Designing a minibinder against a Chloroflexota cupin

The target is a cupin type-2 domain-containing protein from a Chloroflexota bacterium.

Target sequence: MDDSQFGDVGTKLMFENDLIRVWNFELSPGESIGWHRHNSDYCYVVTQAGRLRGEHHNAEDDILELSVGEVVMGKKGATHNHTNIGDENYSNIVIEIKKN

Starting binder sequence: QIEYDPKDDSIRFNGNYKNLAEVAPKALIILIFTIIEEDGDEELQMSKEELKELLEELMEKLKDRPGFEPVDYDKIYEEAKEFLKEN

Predicted structure:
């Protein structure tokens, strides 16, 4: 995959300053966020629980069962896609750390 | 408690929230200090006061989301430090 095919790490940018960028991330049942590559270290905080299928650049698909209040901290370079395979809306907040 | 995923070098943990509003600012503190510790990044170093200002901005922007209400930043800072010491 080349860089022109990567989408955003969230569904709506909420705000950005010199240090962080914050996204709302929402998927209805069956919806995929799209393949994306993280250009910053990041985390996300689950705000509505869900069951996601994760697709990874160099690994097998996995299933994520995510509950409200769970935190995932990830690394710059992570390249994946997530699909809401549950019956409920899923949401989280993504926070990226802008270095420099 | 902490689950490591080698596919993308991510970690996952339960925020152990009594109040969802507290989880996001705590996670940000944990992330910042983890980056500093792992990379030795002097440019990301922040005073406690600078960090509180960042958290205030974050929470002001999130205030309209359900479950995001005013939080005690001193408490959250100390809880984040406790998390890092234990993990």
């Amino acid at each position: 995959m080349d860089d022109s095919q990567f989408g955003d790490v969230g569904t709506k940018l909420m705000f950005e300053n010199d240090l962080i960028r914050v996204w709302n991330f929402e998927l209805s049942p069956g919806e995929s966020i799209g393949w994306h590559r993280h250009n910053s270290d990041y985390c996300y905080v689950v705000t509505q629980a869900g069951r996601l299928r994760g697709e990874h650049h160099n690994a097998e698909d996995d299933i994520l069962e995510l509950s409200v209040g769970e935190v995932v901290m990830g690394k710059k370079g992570a390249t994946h896609n997530h699909t809401n395979i549950g019956d409920e809306n899923y949401s989280n907040i993504v926070i990226e750390i802008k270095k420099n | 408690q902490i689950e490591y995923d080698p596919k993308d070098d991510s970690i996952r943990f339960n925020g152990n929230y009594k109040n969802l509003a507290e989880v996001a600012p705590k996670a940000l503190i944990i992330l910042i200090f983890t980056i500093i510790e792992e990379d030795g990044d002097e440019e990301l170093q922040m005073s406690k006061e600078e960090l509180k200002e960042l958290l205030e901005e974050l929470m002001e922007k999130l205030k309209d989301r359900p479950g995001f209400e005013p939080v005690d930043y001193d408490k959250i800072y100390e809880e984040a430090k406790e998390f890092l010491k234990e993990n």

Every structure and every effect on binding described here comes from computation, not from measurement.

Q: What happens with L20K and E38P? The binder's L20 rests against target T47 and V68, and its E38 forms a salt bridge with target K75.

A: Predicted binding is much weaker, and the binder cannot be placed reliably. Lysine brings charge to a hydrophobic contact, while proline removes the salt bridge and may distort the first helix.

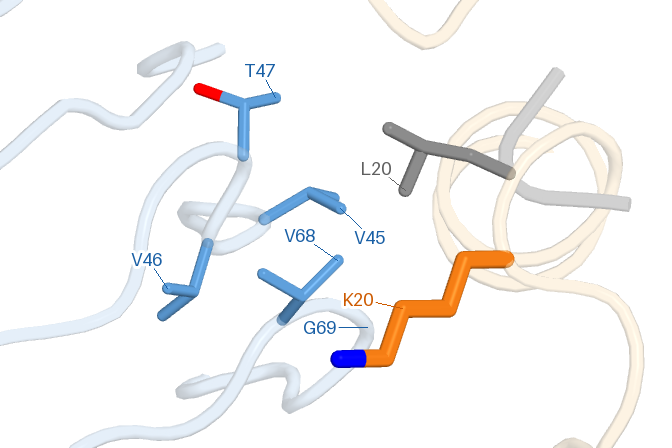
L20K near target T47 and V68, with the old side chain gray, the new one orange and target residues blue. Only one of the repeated predictions is pictured each time, with dashes for its possible hydrogen bonds; the text counts only contacts that most of the models share.

Q: How about E43M, L54H and E57Q? E43 grazes target N100, L54 contacts target L19 and I20, and E57 lies against target F15 and hydrogen-bonds to N17.

A: The trio is predicted to destabilize the complex greatly, leaving no dependable pose. Polar histidine may suit the greasy L19 and I20 poorly.

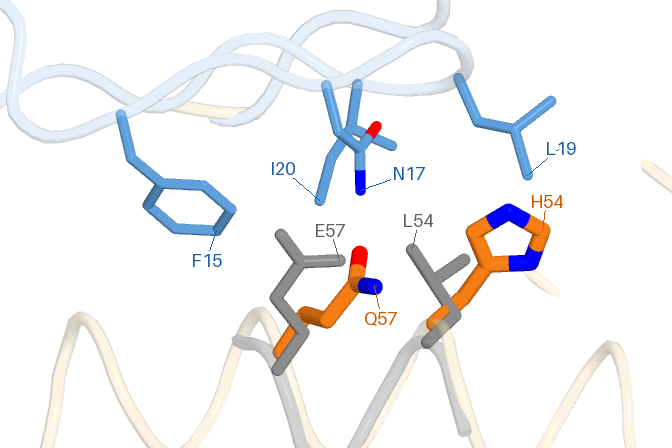
L54H and E57Q with target F15, N17, L19 and I20.

Q: And D9E with L62A? D9 only brushes target M73 and K75, while L62 sits on target M14 and I93.

A: This candidate's predicted binding is far weaker and its position uncertain. Alanine probably leaves that hydrophobic patch uncovered.

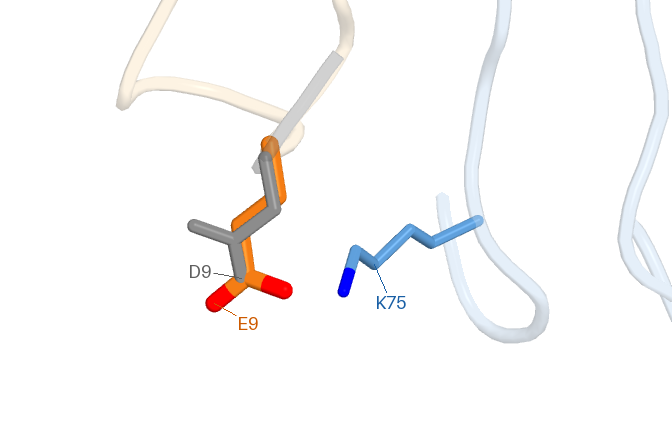
D9E beside target K75.

Q: What do I11Y, V23F and E38K do? I11 touches target M73 and pairs with its backbone, V23 meets target V45, and E38 bridges to target K75.

A: They are predicted to destabilize the complex severely, and no trustworthy pose emerges. Lysine would face a like charge, and phenylalanine may crowd V45.

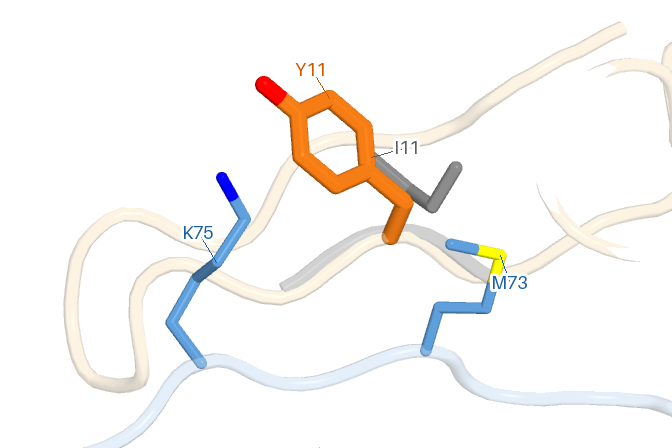
I11Y with target M73 and K75.

Q: What about G15L and D39E? G15 makes a backbone hydrogen bond with target G69. D39 forms a salt bridge with target K99 but also lies near the target's like-charged D41.

A: Much weaker binding is predicted, with the placement unresolved. Glycine allows backbone angles that leucine resists, which may matter in this loop.

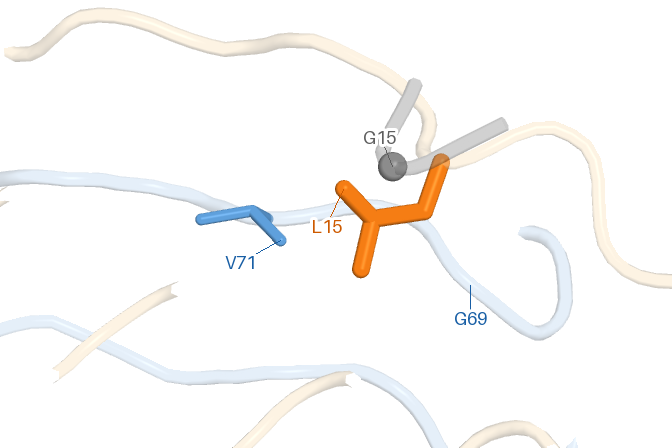
G15L near target G69 and V71.

Q: How do D8Y, D41T and F68H fare? D8 skims target Y42, H56, K75, A78 and H80. The binder's D41 bridges to target K99, and F68 contacts target I93.

A: Predicted binding becomes far weaker, without a credible pose. The candidate gives up two negative charges and a hydrophobic ring, any of which could matter.

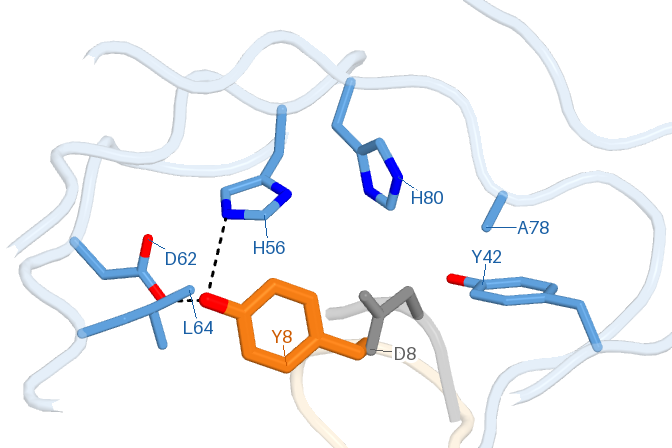
D8Y among target Y42, H56, D62 and H80.

Q: What comes of D8W with R65Y? D8 has only glancing contacts, whereas R65 leans on target M14 and I93 and hydrogen-bonds to N24.

A: The pair is predicted to destabilize the complex substantially. W8 reaches target H56, L64, H80 and H82 and hydrogen-bonds to D62, and Y65 keeps N24 and I93. However, binder I11 loses its side-chain contact with target M73, and R12 loses target E65 and L66. The bulky tryptophan may gain its contacts by displacing the neighboring strand.

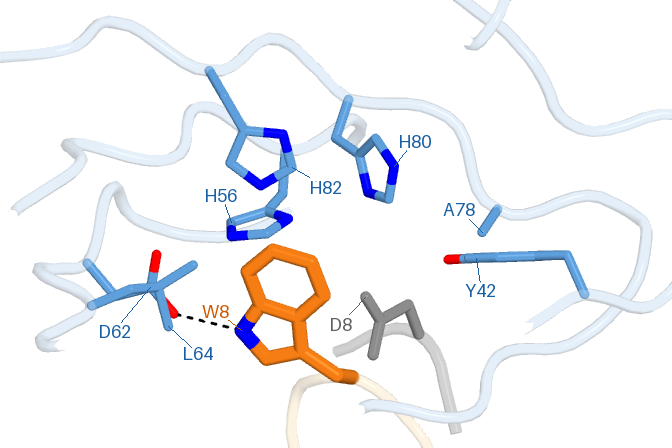
D8W with target H56, D62, L64, H80 and H82.

Q: What is the effect of A24I and K61Y? A24 hardly reaches target V45 and I95, and K61 lies along target F15.

A: Predicted binding is about the same, so the starting design stays. I24 contacts target V45 and I93, while Y61 touches target M14 and F15 and hydrogen-bonds to the M14 backbone. Lost packing between binder E57 and target N17, and between binder F68 and target I93, may offset these gains.

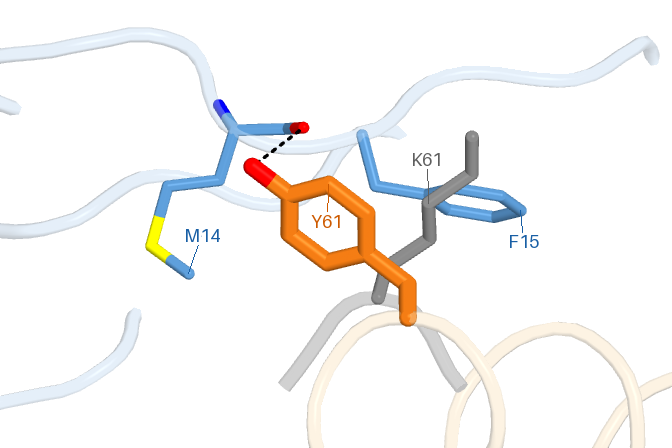
K61Y beside target M14 and F15.

Q: Next, what about F13I and K61M? F13 pairs with the backbone of target V71 and covers V71 and M73. K61 touches target F15.

A: Here predicted binding is much weaker. M61 spreads over target M14, F15 and V22, but I13 retains only the backbone bond, and binder I11, R12 and L44 also lose contacts. Isoleucine seems too short to replace the ring.

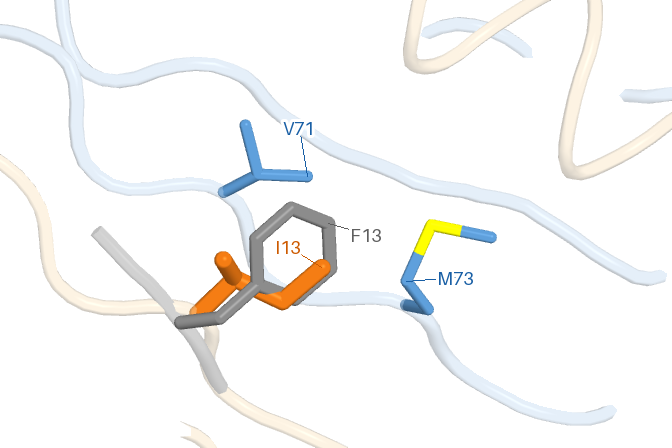
F13I with target V71 and M73.

Q: How does the binder respond to D5W, L31A and I32M? D5 is near the target's like-charged D62, L31 nestles among target Y42, C43, M73 and I97, and I32 grazes I97.

A: A large destabilization is predicted, and the pose is unclear. Alanine would leave a hollow where L31 sits, probably outweighing any relief of repulsion at position 5.

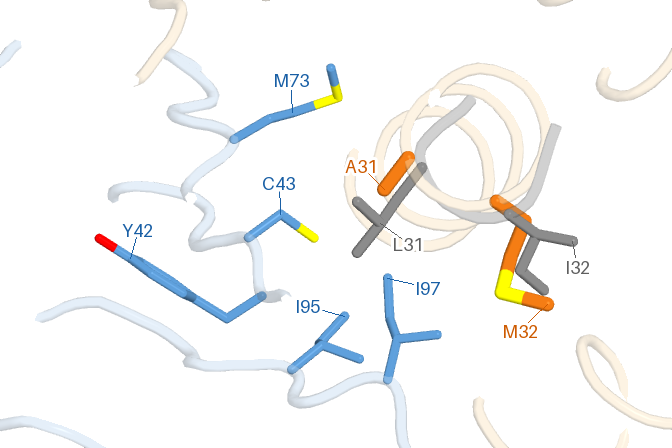
L31A and I32M with target Y42, C43, M73 and I97.

Q: And F13V with Y17V? F13 covers target V71 and M73, while Y17 scarcely meets target G69.

A: Predicted binding is far weaker, with no reliable placement. Like isoleucine, valine is small and branched, again suggesting a need for the ring at 13, although neither mutation is tested alone.

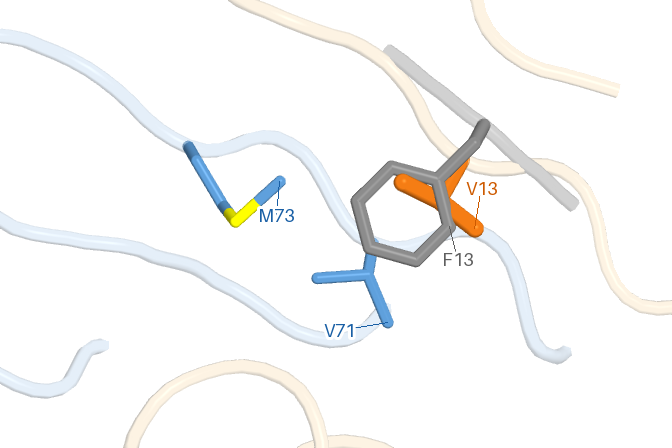
F13V with target V71 and M73.

Q: What follows from T34A, L54M and L58Q? T34 touches target M73, L54 meets target L19 and I20, and L58 rests on target F15 and V22.

A: The complex is predicted to be strongly destabilized, its geometry uncertain. Glutamine's polar amide is a plausible misfit against F15 and V22.

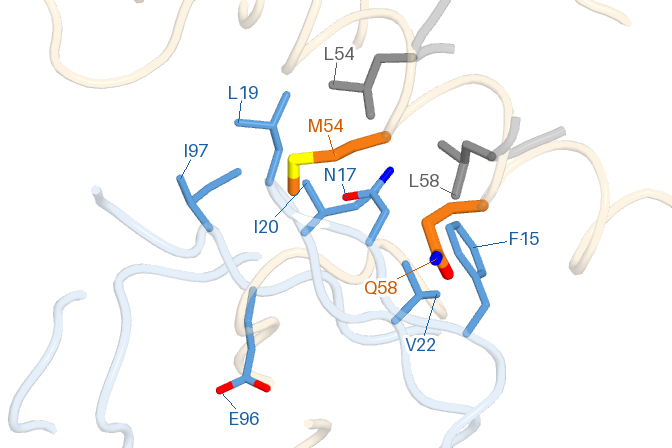
L54M and L58Q near target F15, L19, I20 and V22.

Q: What about I11F and A24V? I11 meets target M73 through both backbone and side chain, and A24 falls just short of target V45 and I95.

A: Predicted binding is stronger, making this the best design so far, and both mutations carry forward. F11 keeps the M73 contacts and V24 reaches target V45. Binder D8 gains a hydrogen bond to target H80 and D9 meets target K75, though binder T34, L54 and E57 lose some packing. Aromatic rings often sit well against methionine, so the earlier I11Y candidate may have suffered from its hydroxyl or its other mutations. Valine may also help by filling a gap.

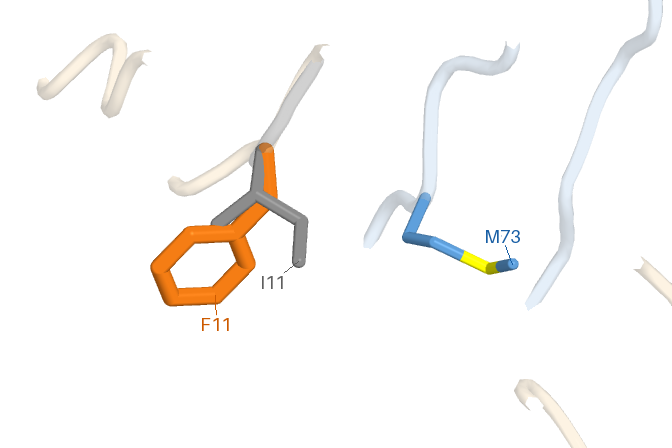
I11F beside target M73.

Q: On this design, what do D5Q, E57L and L62Y do? D5 neighbors target D62, E57 contacts target F15 and hydrogen-bonds to N17, and L62 touches target M14.

A: They make predicted binding much weaker and the pose indeterminate. Leucine cannot supply the hydrogen bond, and tyrosine may be too large at 62.

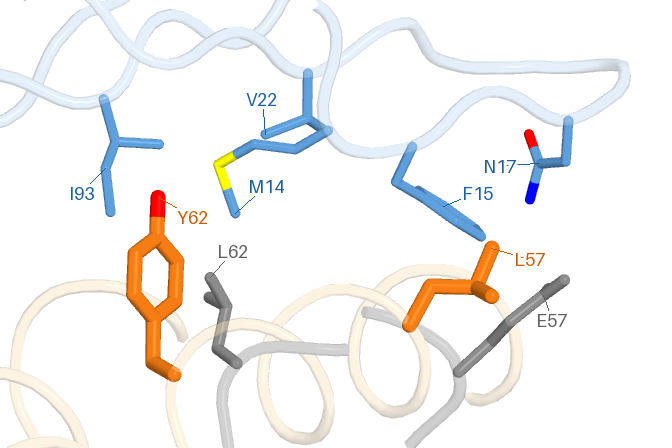
L62Y and E57L with target M14, F15, N17 and I93.

Q: How about R12K and L62V? R12 hydrogen-bonds to the backbone of target E65, lies on L66 and V72, and forms a salt bridge with E70. L62 contacts target M14.

A: Weaker binding is predicted. K12 keeps most of these interactions but loses L66, and V62 still touches M14. Binder D8 lets go of target H80, and R65 of target M14. Arginine's broad tip and leucine's reach may each give a closer fit.

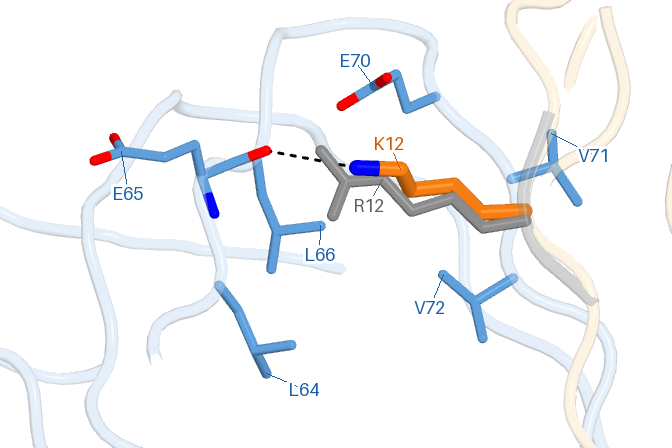
R12K with target E65, L66, E70 and V72.

Q: What happens with E57L and R65N? E57 engages target F15 and N17, while R65 touches target M14 and hydrogen-bonds to N24.

A: These are predicted to destabilize the complex greatly. The binder shifts, putting L57 against target M14 and N65 against target V68, while binder F13 leaves target M73 and L20 leaves target T47. The lost hydrogen bonds may have helped locate the binder.

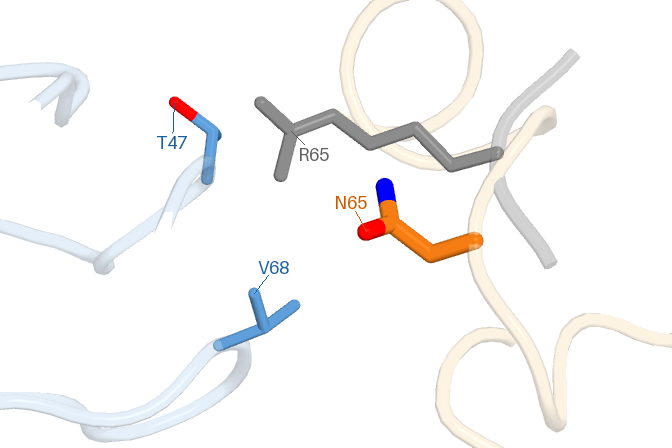
R65N with target T47 and V68.

Q: What do Y4F, D8E and Y17S bring? Y4 and Y17 have no lasting target contact, and D8 touches and hydrogen-bonds to target H80.

A: Together they are predicted to stabilize the complex, and all are kept. E8 hydrogen-bonds to both target H56 and H80, while F4 and S17 make no consistent contact. Glutamate plausibly adds reach without the bulk of tyrosine or tryptophan, though the other mutations could contribute through the binder's fold.

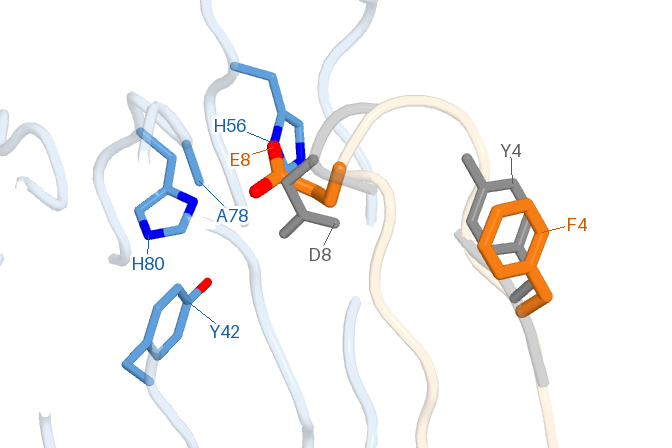
D8E and Y4F with target Y42, H56, A78 and H80.

This candidate is the best overall. It carries Y4F, D8E, I11F, Y17S and A24V, its interface is confidently modelled, and its predicted binding is much stronger than the starting design's.

Final binder sequence: QIEFDPKEDSFRFNGNSKNLAEVVPKALIILIFTIIEEDGDEELQMSKEELKELLEELMEKLKDRPGFEPVDYDKIYEEAKEFLKEN

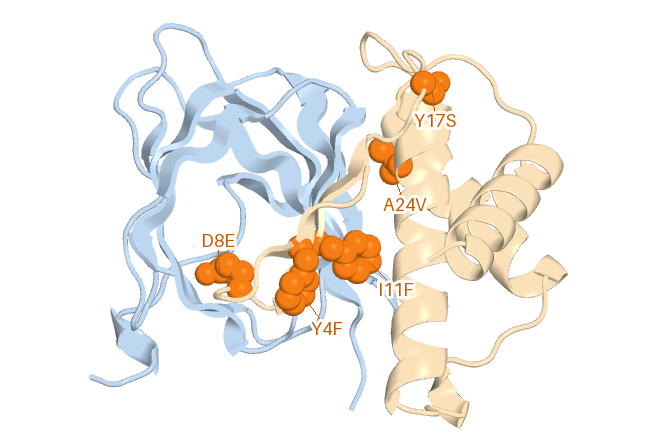
The final complex, with the target pale blue, the binder pale orange and side chains that differ from the start as orange spheres.

The predictions favor a binder that pairs with the target's G69 to M73 stretch through backbone hydrogen bonds, with phenylalanines at binder positions 11 and 13, arginine at 12 and glycine at 15. Glutamate at 8 suits target H56 and H80. The first helix supplies hydrophobic L20, V23, V24, L28 and L31, followed by acidic E38 and D39 facing target K75 and K99. Along the second helix, leucines at 54, 58 and 62 cover target I20, V22, M14 and I93, while binder E57 and the loop residue R65 hydrogen-bond to target N17 and N24.

The predictions argue against large rings at 8, small side chains at 13, 31 or 62, polar groups on the hydrophobic contacts, and losing those salt bridges or hydrogen bonds. Because every candidate combines mutations, each of these preferences remains an inference.